Side-chain replacements in a minibinder designed against FliJ

The target was the flagellar protein FliJ from Planctomycetaceae: MKKFQFQFESVLKMRCHKRGLCRQLLGEVIQTDQRLKQQKRNLEELRTKQFQEIRIRQSKGAVDIDGTSSLRFYAGQLQAQIQTLIANRKIVEKQIHACRQALASAEQEVKAMEKLSDKHREQFLYEQNKRESFELEETWAATQQMRVLR

The starting design was a minibinder of 74 residues: MDDDDDDDDDDDDAEDILIRVPDSSSKFSRIQAAVEMILEISKFEEAAENDGNNEDVVRILKRFLRIYRRLIRR

Here is the predicted structure of the unmutated complex.
């Protein structure tokens, strides 16, 4: 019995590989977003601690101008870093959206090629059965011809 | 025991923390390039498939995969 071979098997395999790389890229972008989220949370906690320390010094009547000025400068630097993380997360959110769209397209491409493979396999089996039936009918007709000549 | 390096660093921790801000910018550029390449290559794949040129589709995909691996491995 002849074995079915899909004409576009190389295309199907490459599209499956592309789908896998899209999944990997999406995972990396999501992981990057989680890291930025955690980094932002850490800086916000540190900023909160700095404001609490400033309030404590002010409530005690401390007159350490240099120490308080250093804490305020540090709090300003933390705020700038937090704003940078917010901006970077907006970029990563757009990348996540684009990666999800690319993955959906890659999955559709794989499914379409799999459907084509199934259709070609069914047609191959149909043509094979049709040829076998035609060969049996010719054999029968040849047999009948031999009996008439005798 | 006259070296008090740890005590001297307390007043400069804000600058050290600022220097330690995560620097993912090169990864952002590589990821953005990978996303753009997927979209651009998909356009060429669609055009080649519509023309029935499956050898071009495979060639385009192989080139994409090679470039993509280099972008990630940097």

The site lay along the target's helices, from Phe8 to Leu36 and across to Asn88, Val92 and Gln95. It mixed nonpolar side chains, such as Met14, Leu21 and Leu25, with the charges of Arg15 and Lys18. The binder met this surface with its second and third helices. All structures and outcomes described here were computed, and none was measured experimentally.

The first variant, Y68N, replaced a third-helix tyrosine that lay against the target's Leu21 and Leu25 and hydrogen bonded to their backbone. The replacement was predicted to be neutral, and the starting design was retained. Asn68 touched only Leu21, but the binder's Ile72 now reached Gln24 and Leu25 of the target, which may have offset the loss.

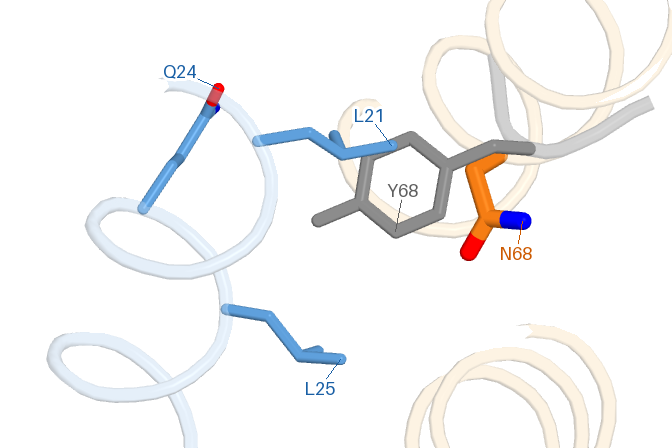
Y68N beside the target's Leu21, Gln24 and Leu25, with the old side chain in gray, the new one in orange and target residues in blue. Throughout, dashed lines are the polar contacts of just the one model drawn; the text counts only contacts that most of the models share.

In E45Q+L61W, the second helix lost Glu45, which had formed a salt bridge with the target's Lys18 while lying near the like charge of Glu109. The third lost Leu61, which had rested on Met14 and Lys18. This variant was predicted to bind better and became the best design so far. In a shifted pose, Gln45 hydrogen bonded to Lys18, and Trp61 spanned the target's Met14, His17, Lys18 and Leu21. Relief of charge repulsion and broader packing were both plausible causes, and this variant could not separate them.

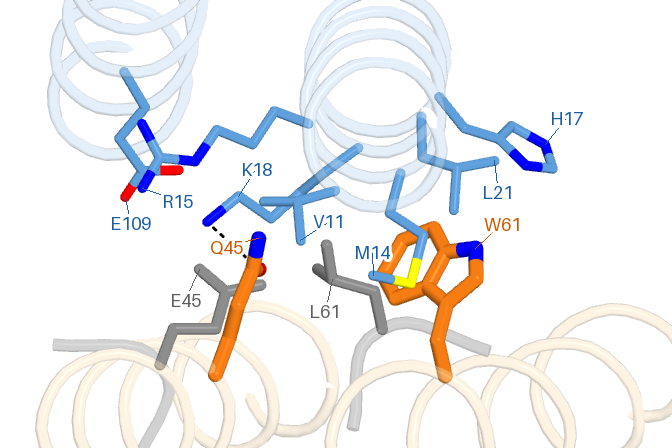
E45Q+L61W among the target's Met14, His17, Lys18, Leu21 and Glu109.

S42D placed an acid in the second helix where serine had hydrogen bonded to the target's Lys18. Predicted affinity was lower, and the variant was dropped. No reliable pose emerged, so the cause was uncertain. Although aspartate can pair with lysine, burying a charge costs hydration, which may have favored the small, neutral serine.

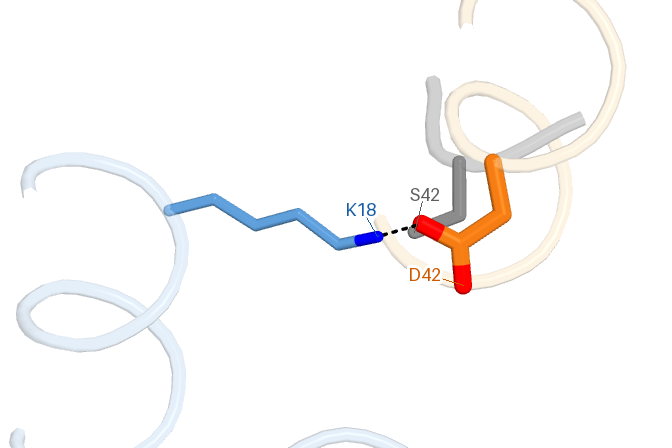
S42D next to the target's Lys18.

Q32Y+Y68I altered the binder's Gln32, which lay against and hydrogen bonded to the target's Gln95, and Tyr68, which by then touched only Leu21. The pair came out behind in the prediction and was not kept. The complex could not be modelled with confidence. Loss of the glutamine's hydrogen bond was one possibility, but either replacement could have been responsible.

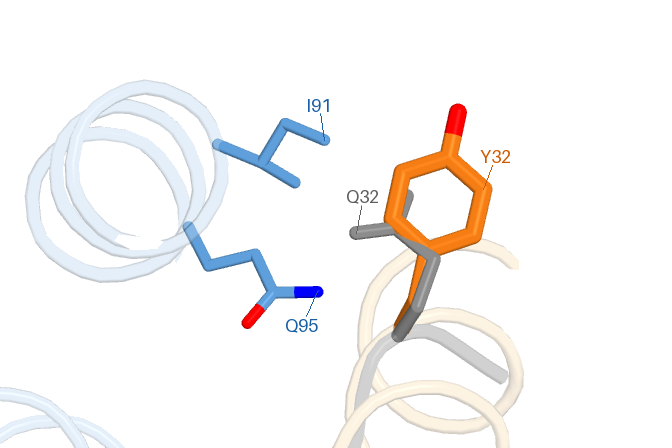
Q32Y near the target's Ile91 and Gln95.

I38Q put an amide in place of a second-helix isoleucine nestled against the target's Leu21, Cys22 and Leu25. The variant was predicted to bind far worse and was discarded. It had no dependable pose, but a likely explanation was that this nonpolar patch offered little to repay glutamine for the water it would lose on burial.

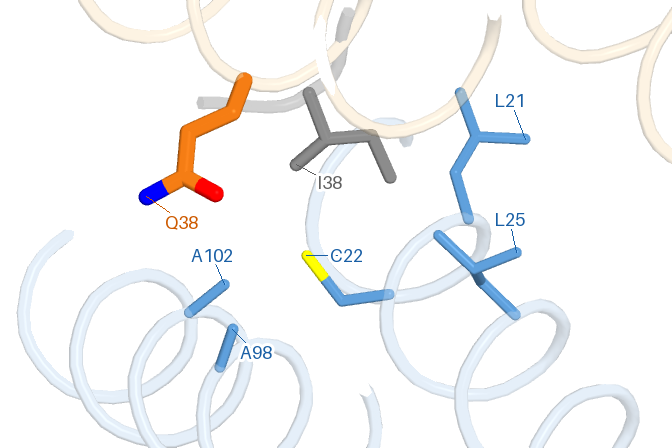
I38Q, laid onto the earlier design's pose, among the target's Leu21, Cys22, Leu25, Ala98 and Ala102.

Q32D changed the binder's partner for the target's Gln95, this time alone. It scored below the best design so far, and its placement on the target was uncertain. Aspartate is shorter than glutamine and cannot donate a hydrogen bond from its charged side chain, so it may have been unable to maintain the pairing. Gln32 stayed.

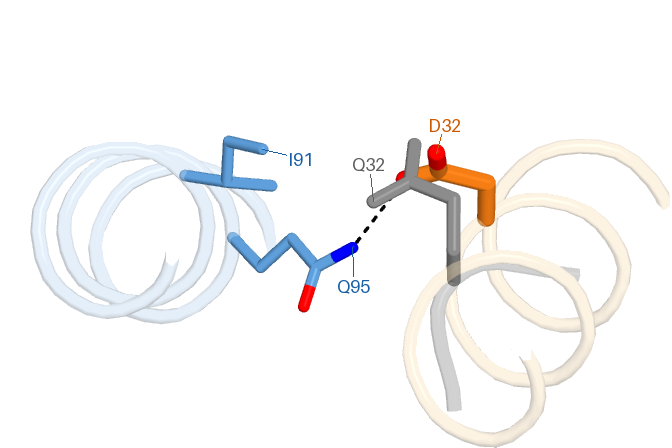
Q32D near the target's Ile91 and Gln95.

I17Y moved to the binder's first helix, where Ile17 had no consistent contact with the target. The replacement was predicted to be deleterious and was rejected. With no trustworthy pose, the contacts offered no explanation.

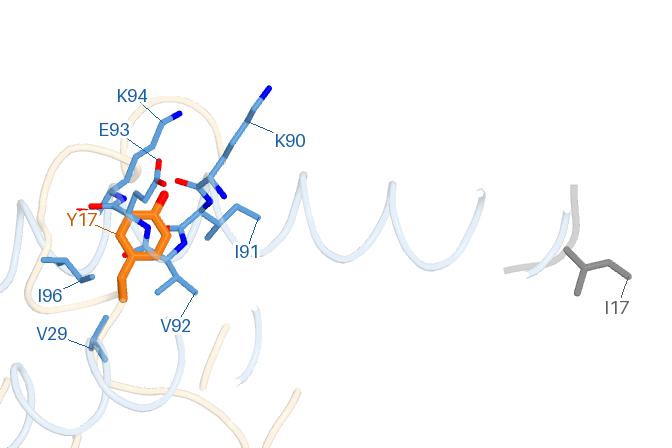
I17Y, laid onto the earlier design's pose, with target residues including Val29, Ile91, Val92 and Lys94.

I19A shortened another first-helix isoleucine that made no lasting contact with the target. Predicted affinity fell, and Ile19 was retained. Ala19 also stayed clear of the target. Elsewhere, the binder's Ile31 and Ile72 gained contacts with Val29 and Glu28, respectively, while Gln45 lost its hydrogen bond to the target's Lys18. Any effect was presumably indirect.

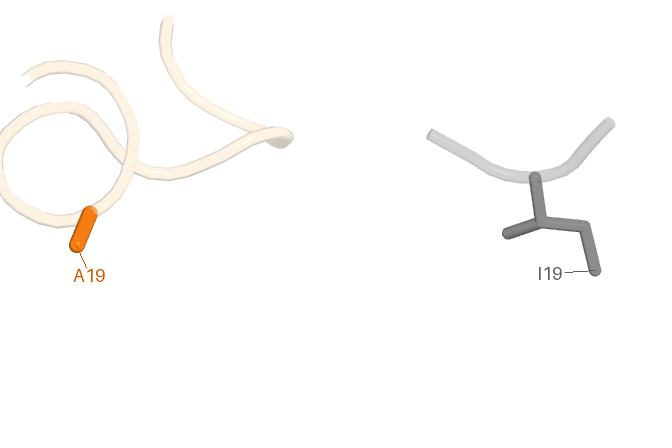
I19A, with the old binder laid onto the new pose and no target residue close enough to be drawn.

L18G+I31A trimmed the binder's Leu18, which had no regular target partner, and Ile31, which grazed the target's Leu25, Glu28, Val29, Thr32 and Gln95. The variant was predicted to bind worse and was set aside. Its pose was unresolved. Glycine could have weakened the first helix, or alanine could have left a gap beneath the second.

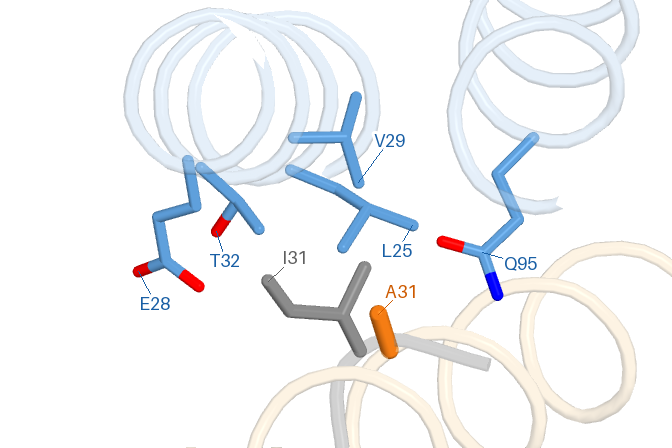
I31A facing the target's Leu25, Glu28, Val29, Thr32 and Gln95.

D7K+E49K reversed two binder charges. Asp7, in a loop, had been near the like charge of the target's Glu44, while Glu49, in the second helix, had formed a salt bridge with Arg15. Predicted affinity was essentially unchanged, and neither replacement was adopted. The pose shifted, Lys7 found no stable partner, and Lys49 sat near the positive Arg15. Either the salt bridge had contributed little or the two changes cancelled.

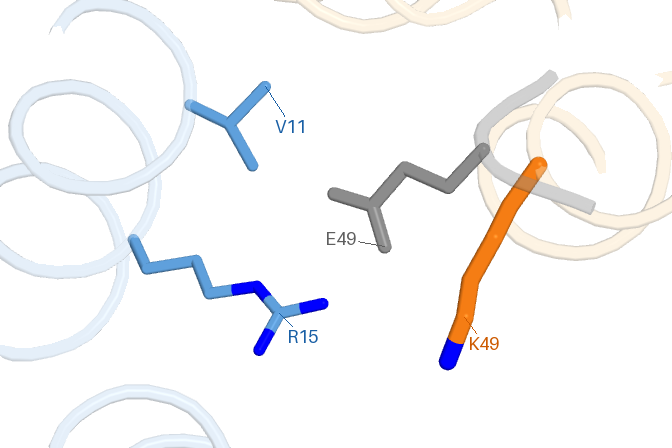
E49K beside the target's Val11 and Arg15.

I19L exchanged the binder's Ile19, still without a steady target contact, for its isomer. It came out behind in the prediction and was not carried forward. Leu19 likewise stayed off the target, although the pose moved and the binder's Leu65 gained contact with Leu21. The contacts did not explain the result. Since alanine had also fared worse, isoleucine may have suited the binder's own fold.

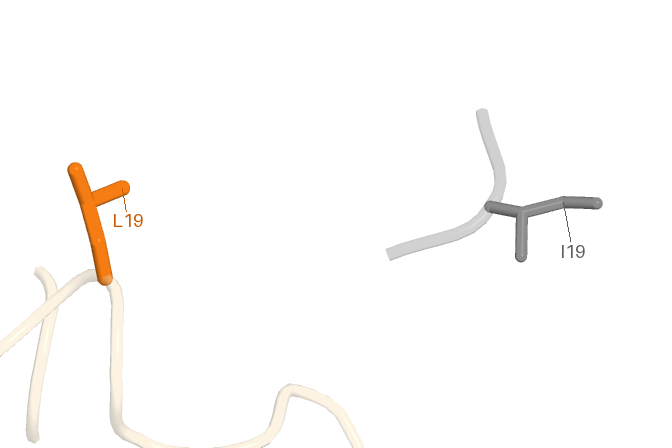
I19L, with the old binder laid onto the new pose and no target residue near enough to appear.

W61F reduced the binder ring that covered the target's Met14, His17, Lys18 and Leu21. The variant scored below the best design so far, so tryptophan remained. In a shifted pose, Phe61 kept the other partners but no longer reached Leu21. The original leucine had also missed that residue, suggesting that the reach of the larger indole mattered.

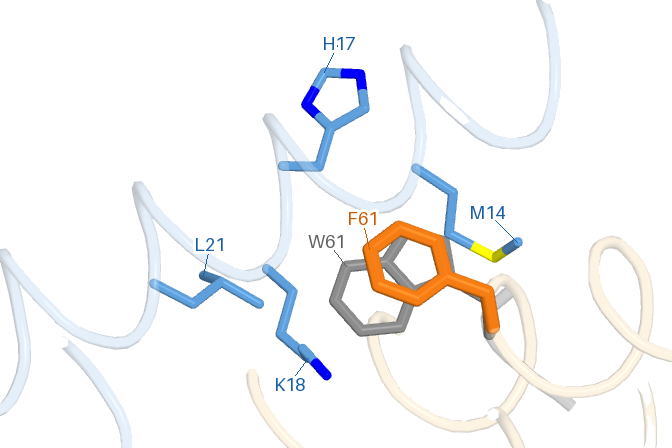
W61F against the target's Met14, His17, Lys18 and Leu21.

V35I enlarged a second-helix valine that touched the target's Leu25. It was predicted to be beneficial and became the best design so far. The pose shifted, with Ile35 settling against the target's Gln95, Ala98 and Cys99 while the binder's Ile31 took up contact with Leu25. The added carbon probably helped the binder fill the space between these two stretches of target helix.

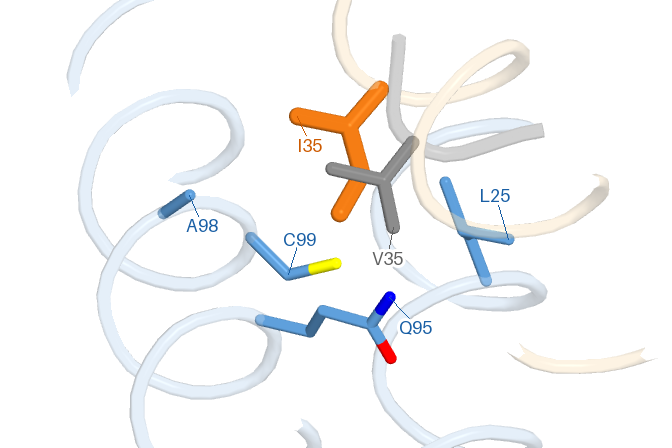
V35I among the target's Leu25, Gln95, Ala98 and Cys99.

I38V+N54V changed the binder's Ile38, now resting on the target's Cys22, and third-helix Asn54, which brushed Phe8 and Val11. Predicted affinity was far lower, and the pair was abandoned. Val54 lay against Val11, but Val38 only skimmed Cys22 and Leu25. The pose moved, and although new contacts formed elsewhere, the binder's Ile31 left Leu25 and Gln45 lost its hydrogen bond to Lys18. An underfilled patch at position 38 was a plausible cause, though Val54 could have contributed.

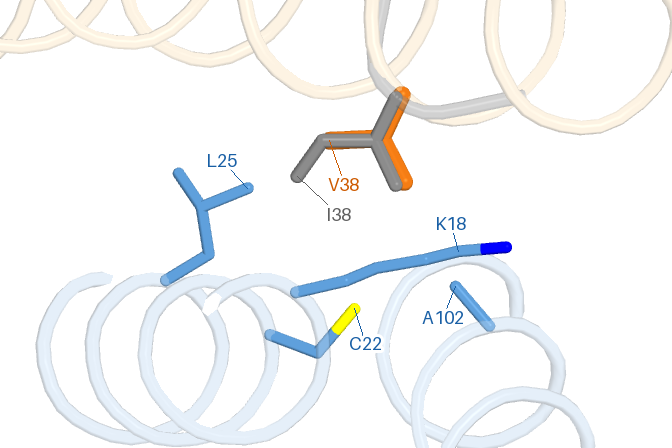
I38V near the target's Lys18, Cys22, Leu25 and Ala102.

F28W+I38L replaced two second-helix residues. Phe28 had lain against the target's Leu36, Asn88 and Val92, with a backbone hydrogen bond to Gln95, and Ile38 against Cys22. The variant came out far behind in the prediction and was rejected. In the altered pose, Leu38 still met Cys22, but Trp28 lost Val92 and the hydrogen bond, and the binder's Ile31 parted from Gln95. The larger ring may have displaced this end of the helix, although leucine's different branching could also have mattered.

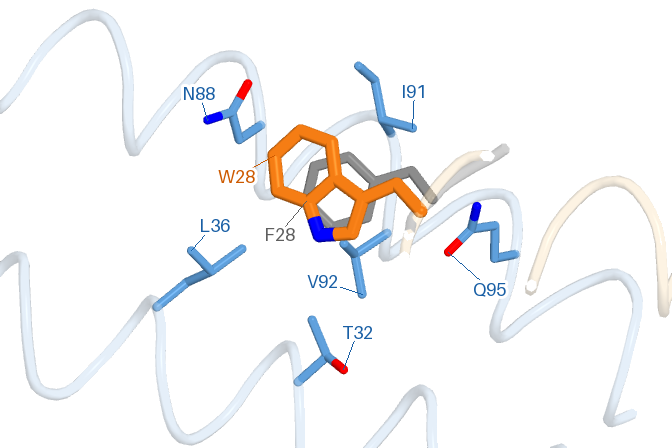
F28W among the target's Leu36, Asn88, Ile91, Val92 and Gln95.

Q45H+R73N changed the binder's Gln45, hydrogen bonded to the target's Lys18, and third-helix Arg73, which had no persistent target contact. The pair scored above the best design so far and took its place. His45 preserved the hydrogen bond and also lay against Met14 and Lys18, while Asn73 remained free of the target. The binder's Val58 and Phe64 lost contact with Met14 and Leu21, respectively. A ring able both to pack and to hydrogen bond seemed the likelier source of the gain, but it was not tested alone.

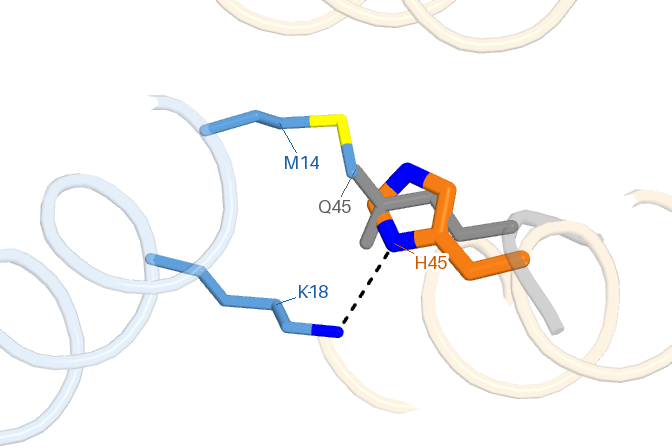
Q45H beside the target's Met14 and Lys18.

E49W exchanged the binder glutamate that formed a salt bridge with the target's Arg15 for a large aromatic residue. The variant was predicted to bind better and was kept. Trp49 lay against the target's Phe8, Met113 and Leu116. Covering this nonpolar cluster was probably worth more than the ion pair, consistent with the neutral result of the variant containing Lys49.

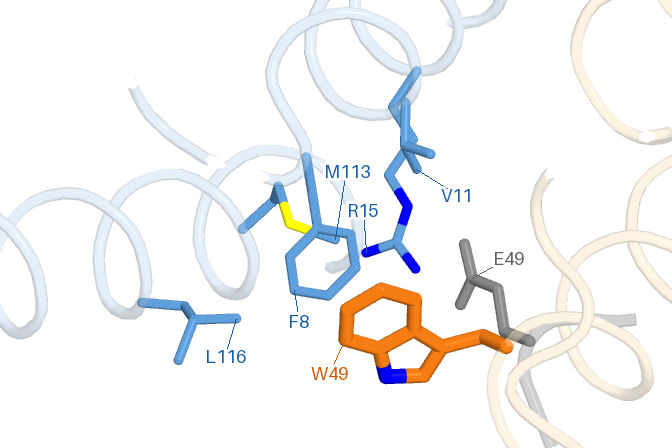
E49W with the target's Phe8, Val11, Arg15, Met113 and Leu116.

The best design overall carried V35I+Q45H+E49W+L61W+R73N, had a confidently modelled interface, and was predicted to bind far better than the starting design. Its sequence was: MDDDDDDDDDDDDAEDILIRVPDSSSKFSRIQAAIEMILEISKFHEAAWNDGNNEDVVRIWKRFLRIYRRLINR

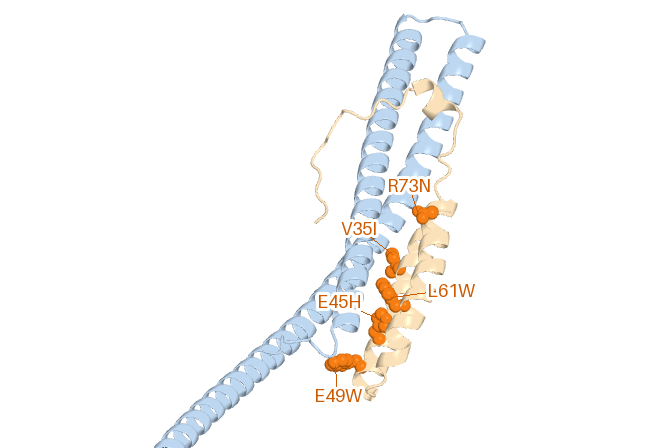
The whole final complex, with the target in pale blue, the binder in pale orange and side chains that differ from the start as orange spheres.

Taken together, the predictions favored close nonpolar packing along the binder's second and third helices. Tryptophan suited position 49, against the target's Phe8, Met113 and Leu116, and position 61, where it stretched from Met14 to Leu21. Isoleucine suited position 35, against Gln95, Ala98 and Cys99, and position 38, against Cys22. Phe28 and Ile31 were best retained on the available evidence, although each was changed only in a pair. At polar contacts, the predictions favored neutral hydrogen-bonding residues: binder Ser42 and His45 for the target's Lys18, and binder Gln32 for Gln95. Position 68 tolerated asparagine, and the salt bridge to the target's Arg15 was dispensable.

The predictions argued against aspartate at binder positions 32 and 42, a smaller ring at 61, and changes to first-helix Ile17 or Ile19, despite their lack of steady target contacts when tested. Above all, they favored keeping Ile38, since glutamine alone, and valine or leucine in combination with another replacement, each brought a large drop in predicted affinity.